# Substitutions in a minibinder against DgcQ

Target, the probable diguanylate cyclase DgcQ: MLIIDIDHFKSINDTWGHDVGDEAIIALTRQLQITLRGSDIIGRFGGDEFAVIMCGTPADSAITAMSRVHERLNTLRLPGAPQVMLRISVGVAPLTPQIGHYREWLKSADMALYKAKNAGRNRTEVAA

Starting minibinder: MIRLRVRYPDNGEVELIFEDDRGRTKSIIYKESDLDEFTGVPKKAFFLKIIEKFEEAAQLARQ

Here is the predicted structure of the unmutated complex.
């Protein structure tokens, strides 16, 4: 499981308006759909927060996939605000035998996301 | 290992099929109303149901 957040999303809205924030949401959705496989499931949890399930995918493969998303975002420009640097932070949590309920799985991914944000954002972190 | 397979019934629905190494399955069907209107991906509430179905398949695989 992956939890994904747009870095500094409030600042994008505050500086460029909600229309540009909406462009960022659509652009991220598109990049995920292009980069991930058809068997991967993308969900929107809230404003700028997304989740992904990658079945049958080891953590190293999930990191590689997200490295490709990070790369694509590096060159992406929003038509309404070409100056905006769209970046994301990602927390990855593999399903382990110790996880008895999806809330524990979500908590693990969310903690890895928090670690990514604290390590400087614009990165992927994997749960311990 | 649980694999995901996707099927498209004729009525515009999407079936997500979680399959184990023995061919046993658990599935969930979603409709357009389960999707976020803005992005077209599953809403949070439905995404959580997908995770629950995945967990059911994983538990079945252990039997």
């Amino acid at each position: 499981m992956l939890i994904i957040d747009i870095d500094h999303f409030k600042s994008i809205n505050d500086t460029w308006g909600h229309d540009v924030g909406d462009e960022a949401i659509i652009a991220l959705t598109r990049q995920l759909q292009i980069t991930l496989r058809g068997s991967d499931i993308i969900g929107r949890f809230g404003g700028d927060e997304f989740a992904v399930i990658m079945c049958g995918t080891p953590a190293d493969s999930a990191i590689t996939a997200m490295s490709r998303v990070h790369e694509r975002l590096n060159t992406l420009r929003l038509p309404g605000a070409p100056q905006v640097m769209l970046r994301i932070s990602v927390g990855v949590a593999p399903l382990t035998p110790q996880i008895g309920h999806y809330r524990e799985w979500l908590k693990s991914a969310d903690m890895a996301l928090y670690k990514a944000k604290n390590a400087g954002r614009n990165r992927t972190e994997v749960a311990a | 290992m649980i694999r995901l397979r996707v099927r498209y019934p004729d009525n515009g629905e999407v079936e997500l099929i979680f399959e184990d190494d023995r061919g046993r399955t658990k599935s969930i069907i979603y409709k357009e109303s389960d999707l976020d209107e803005f992005t077209g991906v599953p809403k949070k509430a439905f995404f959580l149901k997908i995770i629950e179905k995945f967990e059911e398949a994983a538990q079945l695989a252990r039997q």

All structures and binding changes described here were computed, not measured.

1. The first mutant was V41F+L48W. The binder's loop residue V41 had touched target I42, G43 and R44, and its helical L48 had touched target Y102. Against the starting design, the mutant lost on predicted affinity. F41 reached target T29, Q33 and F50 but left R44, W48 added target F45 and L106, and binder I51 lost target M1. The extra bulk may have disturbed the fit.

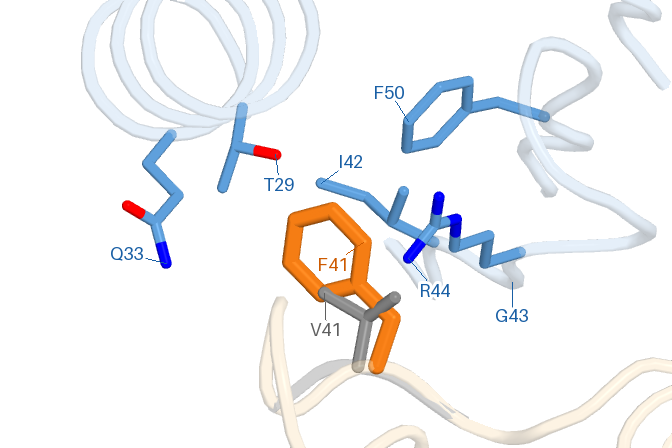
V41F, with the old side chain gray, the new one orange, and target T29, Q33, I42, G43, R44 and F50 blue. These views use one predicted model apiece and draw its polar contacts as dashes; the text goes by what most predictions agree on, which may be fewer bonds.

2. F38L changed a loop residue lying against target D22, I25 and I26. After F38L, the binder was predicted to bind about as before, so the starting design remained the current lead. Leucine kept the same neighbours, suggesting that this helical patch did not require an aromatic ring.

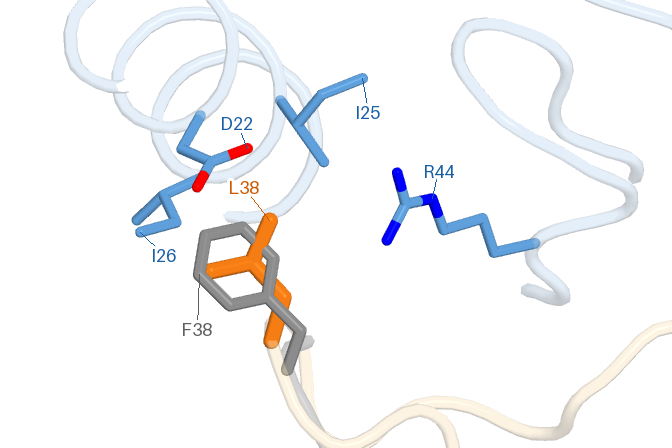
F38L beside target D22, I25, I26 and R44.

3. P42F replaced a loop proline whose backbone hydrogen-bonded to that of target R44. For this mutant, predicted binding improved greatly, and it became the current lead. F42 kept that bond, added a backbone bond to target I42 and rested against target I41, while binder I51 gained target L106. Unlike proline, phenylalanine has a backbone NH, which probably allowed fuller pairing with the target strand while the ring covered nonpolar surface.

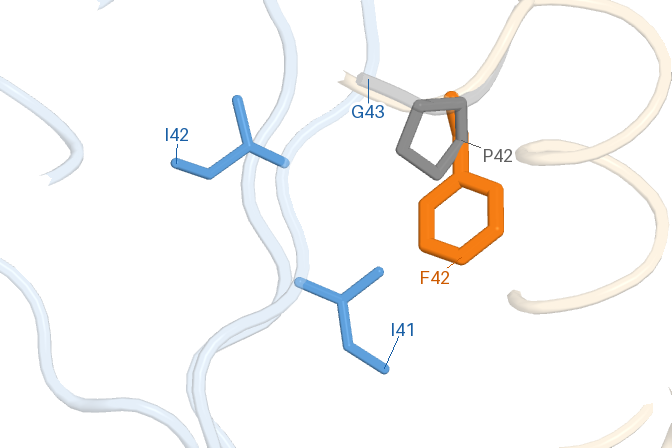
P42F beside target I41, I42 and G43.

4. I2A+F42E altered loop residue I2, whose backbone bonded to target G56, and F42, which covered target I41. Under these substitutions, the modelled interface became much weaker. No reliable bound arrangement emerged, so contacts could not explain the loss. A charge beside nonpolar I41 was a plausible cause, although I2A may have contributed.

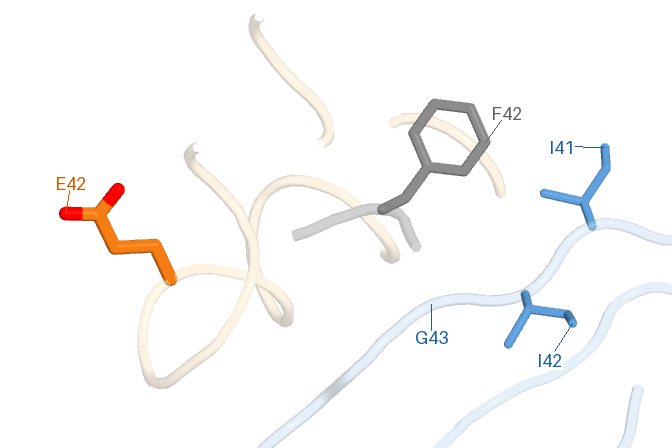
F42E laid onto the earlier design's pose, near target I41, I42 and G43.

5. F38K+F42P replaced the loop rings that met target D22, I25 and I26 (F38) and target I41 (F42). Predicted engagement of the target waned sharply. K38 formed a salt bridge with D22 but left I25 and I26, while P42 lost I41 and the backbone bond to target I42. Restoring proline probably undid the earlier gain, and the new charge pair did not compensate.

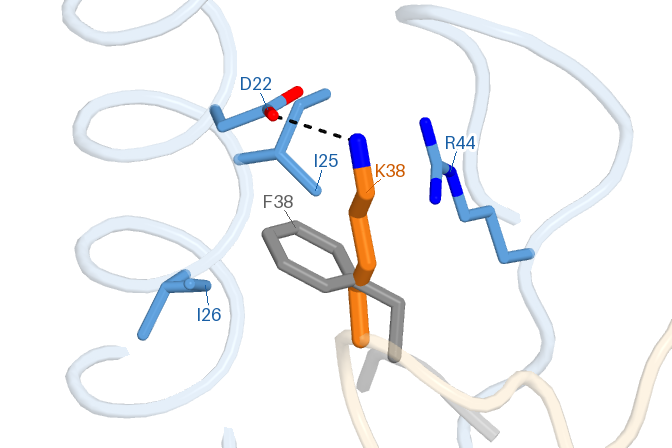
F38K beside target D22, I25, I26 and R44.

6. F18V+E52V changed strand residue F18, which touched target I41 and C55, and helical E52, which touched target Y102. The mutant's computed grip loosened greatly, and its position on the target was uncertain. Valine might have been too short at position 18 or a poor helix former at 52, but these effects were not separated.

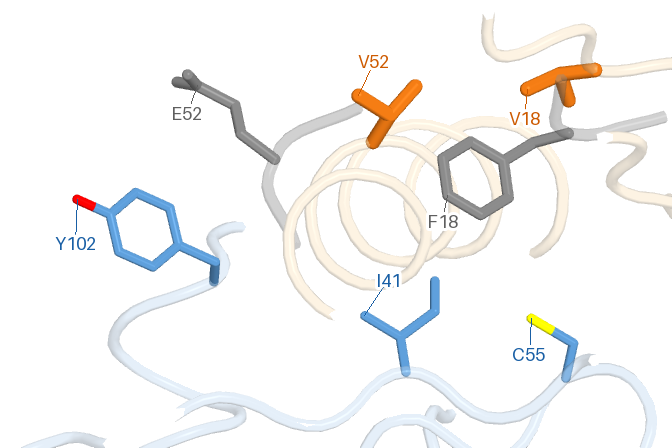
F18V+E52V laid onto the earlier design's pose, near target I41, C55 and Y102.

7. K44V replaced a helix residue that lay against target F45 and shared a backbone hydrogen bond with target R44. Against the current lead, the mutant lost heavily on predicted affinity. It yielded no dependable complex to inspect. Valine branches close to the backbone, so it may have distorted that bond's geometry while lacking lysine's reach toward F45.

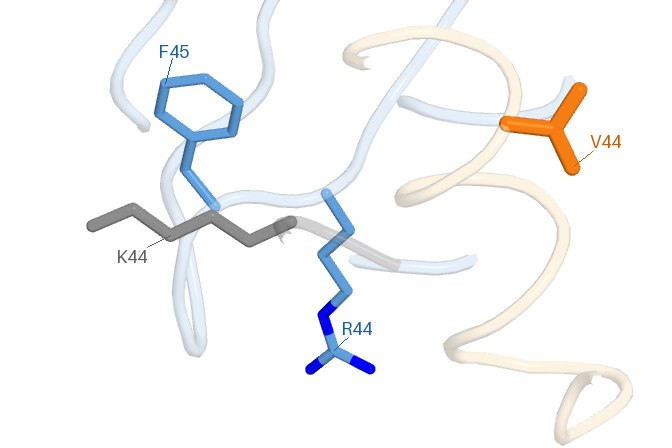
K44V overlaid on the earlier design's pose, beside target R44 and F45.

8. F38I+F42W again varied the loop rings, F38 on target D22, I25 and I26 and F42 on target I41. Afterward, the binder was expected to bind far more loosely. I38 retained only I26, and W42 kept its backbone bonds but left I41. Binder L4 and F18 also lost target C55. Both replacements were hydrophobic, so shape probably mattered too.

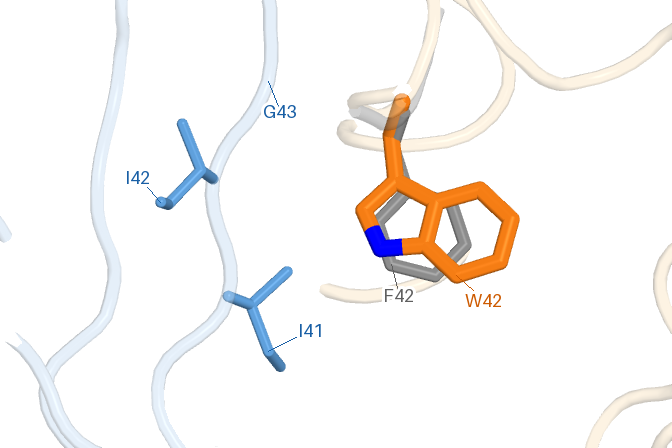
F42W beside target I41, I42 and G43.

9. I51R+R62I changed the helix, where I51 sat among target M1, I53, Y102, W105 and L106, and R62 touched target P97. Predicted binding deteriorated severely, with no trustworthy placement of the binder. Burying arginine's charge in a largely nonpolar pocket was the likelier problem, though neither substitution was tested alone.

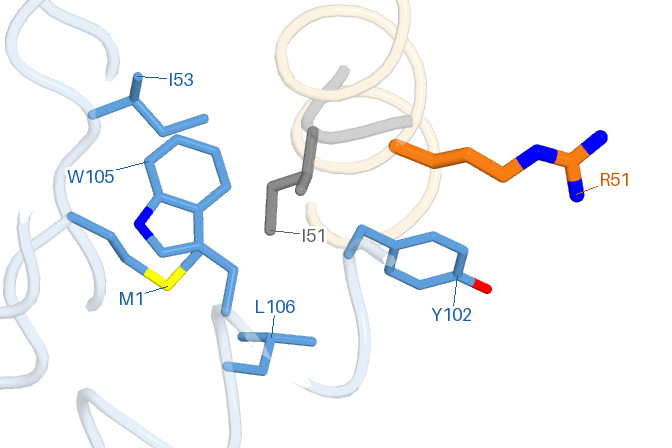
I51R with target M1, I53, Y102, W105 and L106.

10. F42D put aspartate in place of the loop ring covering target I41. Under F42D, the computed interface became far weaker, and no clear binding geometry was found. This single substitution showed that position 42 needed more than a backbone NH. A short, charged side chain presumably could not replace the hydrophobic contact.

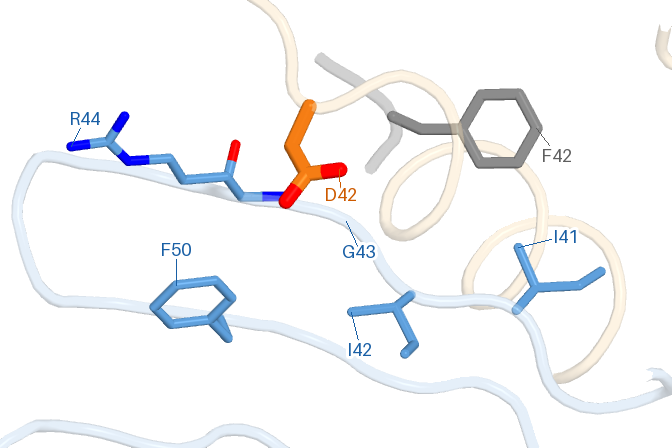
F42D laid onto the earlier design's pose, near target I41, I42, G43, R44 and F50.

11. F54Y+R62W changed helical F54, which touched target I53, C55, L95 and W105, and R62, which touched target P97. Modelled engagement intensified, and this mutant became the current lead. Y54 kept its neighbours and hydrogen-bonded to the backbone of target G56, while W62 spread across target L95, T96 and P97. The added hydroxyl, the broad ring against the target loop, or both could have helped.

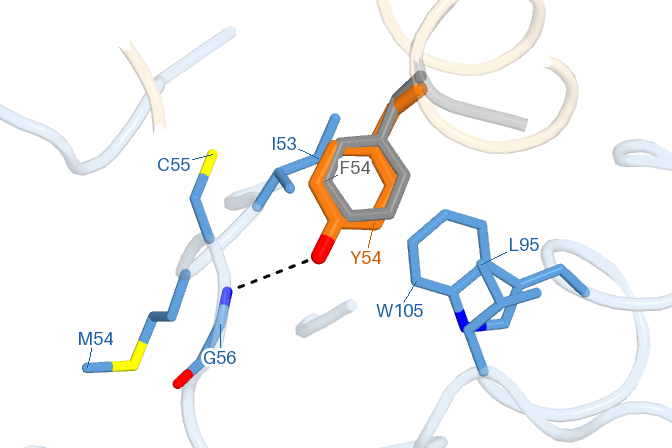
F54Y among target I53, M54, C55, G56, L95 and W105.

12. D36E+I51L lengthened the loop aspartate that formed a salt bridge with target R44 and reshaped the isoleucine in the pocket around target W105. The predicted grip loosened drastically, leaving no credible contacts to compare. Both substitutions preserved chemical character, so the salt bridge, the pocket or both may have demanded precise geometry.

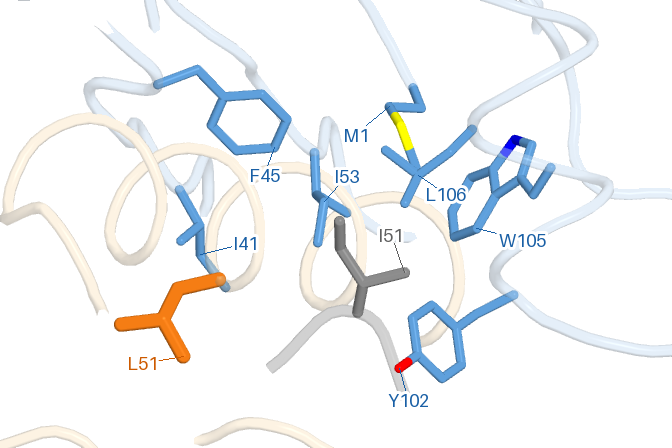
I51L overlaid on the earlier design's pose, near target M1, I53, Y102, W105 and L106.

13. T39Y+F42Y placed tyrosines in the loop, where T39 had touched target R44 and F42 had touched target I41. Against the current lead, the mutant lost by a wide margin on predicted affinity. Its bound position could not be established. Crowding at 39 and a poorly accommodated hydroxyl at 42 were both possible.

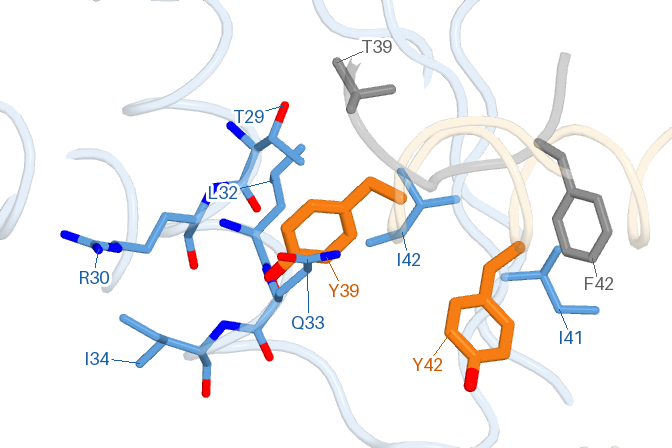
T39Y+F42Y laid onto the earlier design's pose, near target T29, L32, Q33, I41 and I42.

14. I51E changed only the helix residue surrounded by target M1, I53, Y102, W105 and L106. After I51E, the binder was predicted to bind much more loosely, and no convincing complex formed. Together with the mutant containing I51R, this suggested that the pocket disfavored charge of either sign.

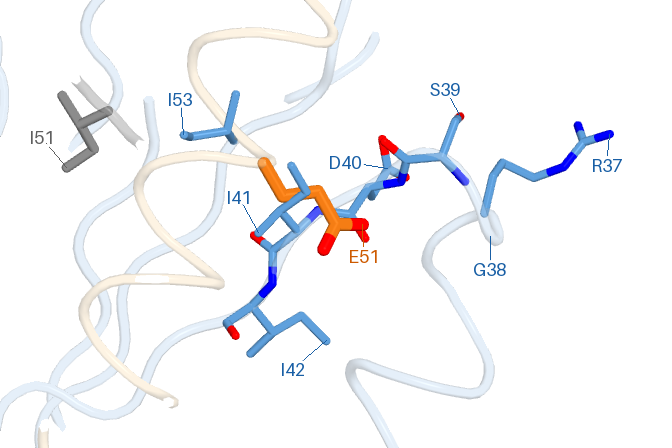
I51E overlaid on the earlier design's pose, with target S39, D40, I41, I42 and I53.

15. V6R+E55H changed strand residue V6, which had no consistent target contact, and helical E55, which touched target L95, H101 and Y102. Computed binding improved, making this mutant the current lead. R6 hydrogen-bonded to the backbone of target G38. H55 kept glutamate's neighbours, added target G100 and bonded to the backbone of target I99. Either substitution may have helped by offering a partner to exposed backbone in a target loop.

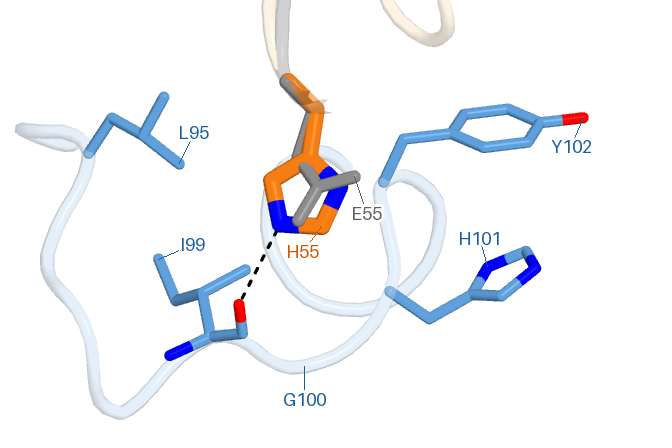
E55H beside target L95, I99, G100, H101 and Y102.

16. F38L+F42Y altered the loop residues resting on target D22, I25 and I26 (F38) and target I41 (F42). Under this pair, the predicted interface became much weaker. Both positions kept their contacts, which left the loss unexplained locally, but binder L4 and F18 lost target C55, and binder I51 lost target I53. Suspicion fell on the tyrosine hydroxyl because F38L alone had been roughly neutral, albeit in the starting design.

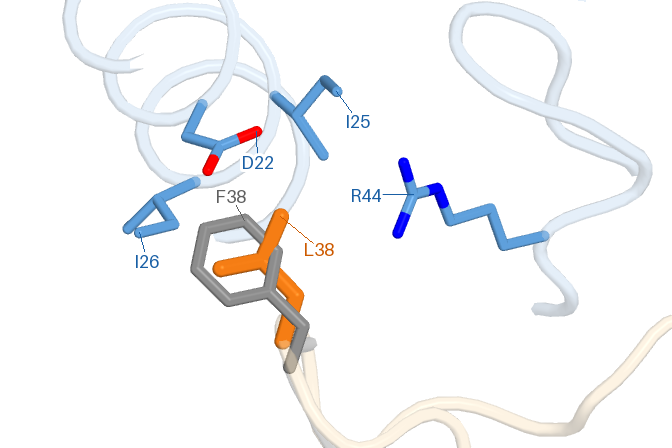
F38L next to target D22, I25, I26 and R44.

17. R6L+I50F replaced the strand arginine bonded to target G38 and a helical isoleucine touching target I41. Modelled engagement waned. L6 made no lasting contact, and although F50 added target I53, binder Y54 lost that residue and binder F18 lost target I41 and C55. The missing hydrogen bond or crowding by the new ring could have been responsible.

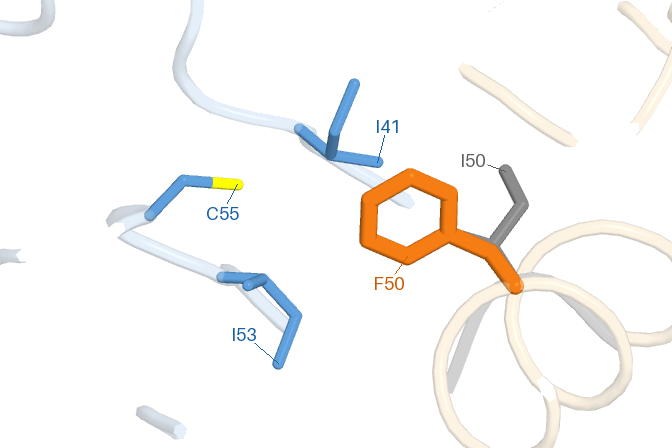
I50F beside target I41, I53 and C55.

The best design overall was mutant 15, which carried V6R+P42F+F54Y+E55H+R62W and was predicted to bind far more tightly than the start, with a confidently modelled interface.

Final sequence: MIRLRRRYPDNGEVELIFEDDRGRTKSIIYKESDLDEFTGVFKKAFFLKIIEKYHEAAQLAWQ

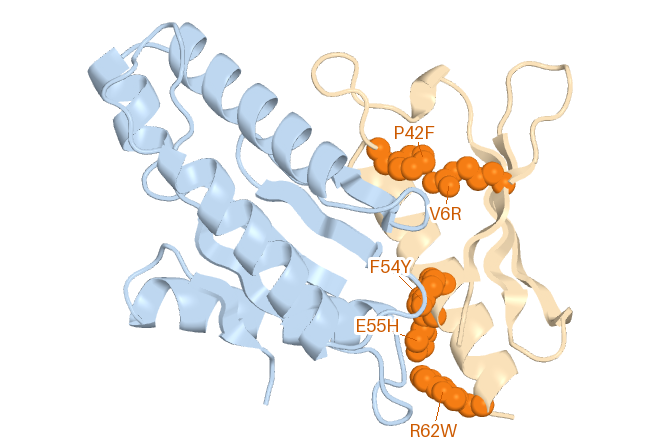
The final complex, with the target pale blue, the binder pale orange and side chains differing from the start as orange spheres.

The predictions favored a binder that paired its backbone with the target strand at I42 and R44 and covered the adjacent nonpolar surface. Phenylalanine at binder position 42 did both and gave the only gain traceable to a single substitution. In the binder's helix, the favored design kept K44 against target F45 and I51 in the pocket around target W105. Binder F47 lay across the target's strands but was never varied. Position 38 accepted phenylalanine or, in the starting design, leucine against target I25 and I26.

Around this core, the predictions favored side chains able to hydrogen-bond to target loop backbone (binder R6, Y54 and H55) and a broad ring at 62, although these arrived in pairs. They disfavored proline at 42, negative charge at 42 or 51, and valine at 44. Mutants with larger rings at 41, 42, 48 or 50 also fared worse, always alongside another substitution, suggesting that added bulk was best avoided where it could displace existing contacts.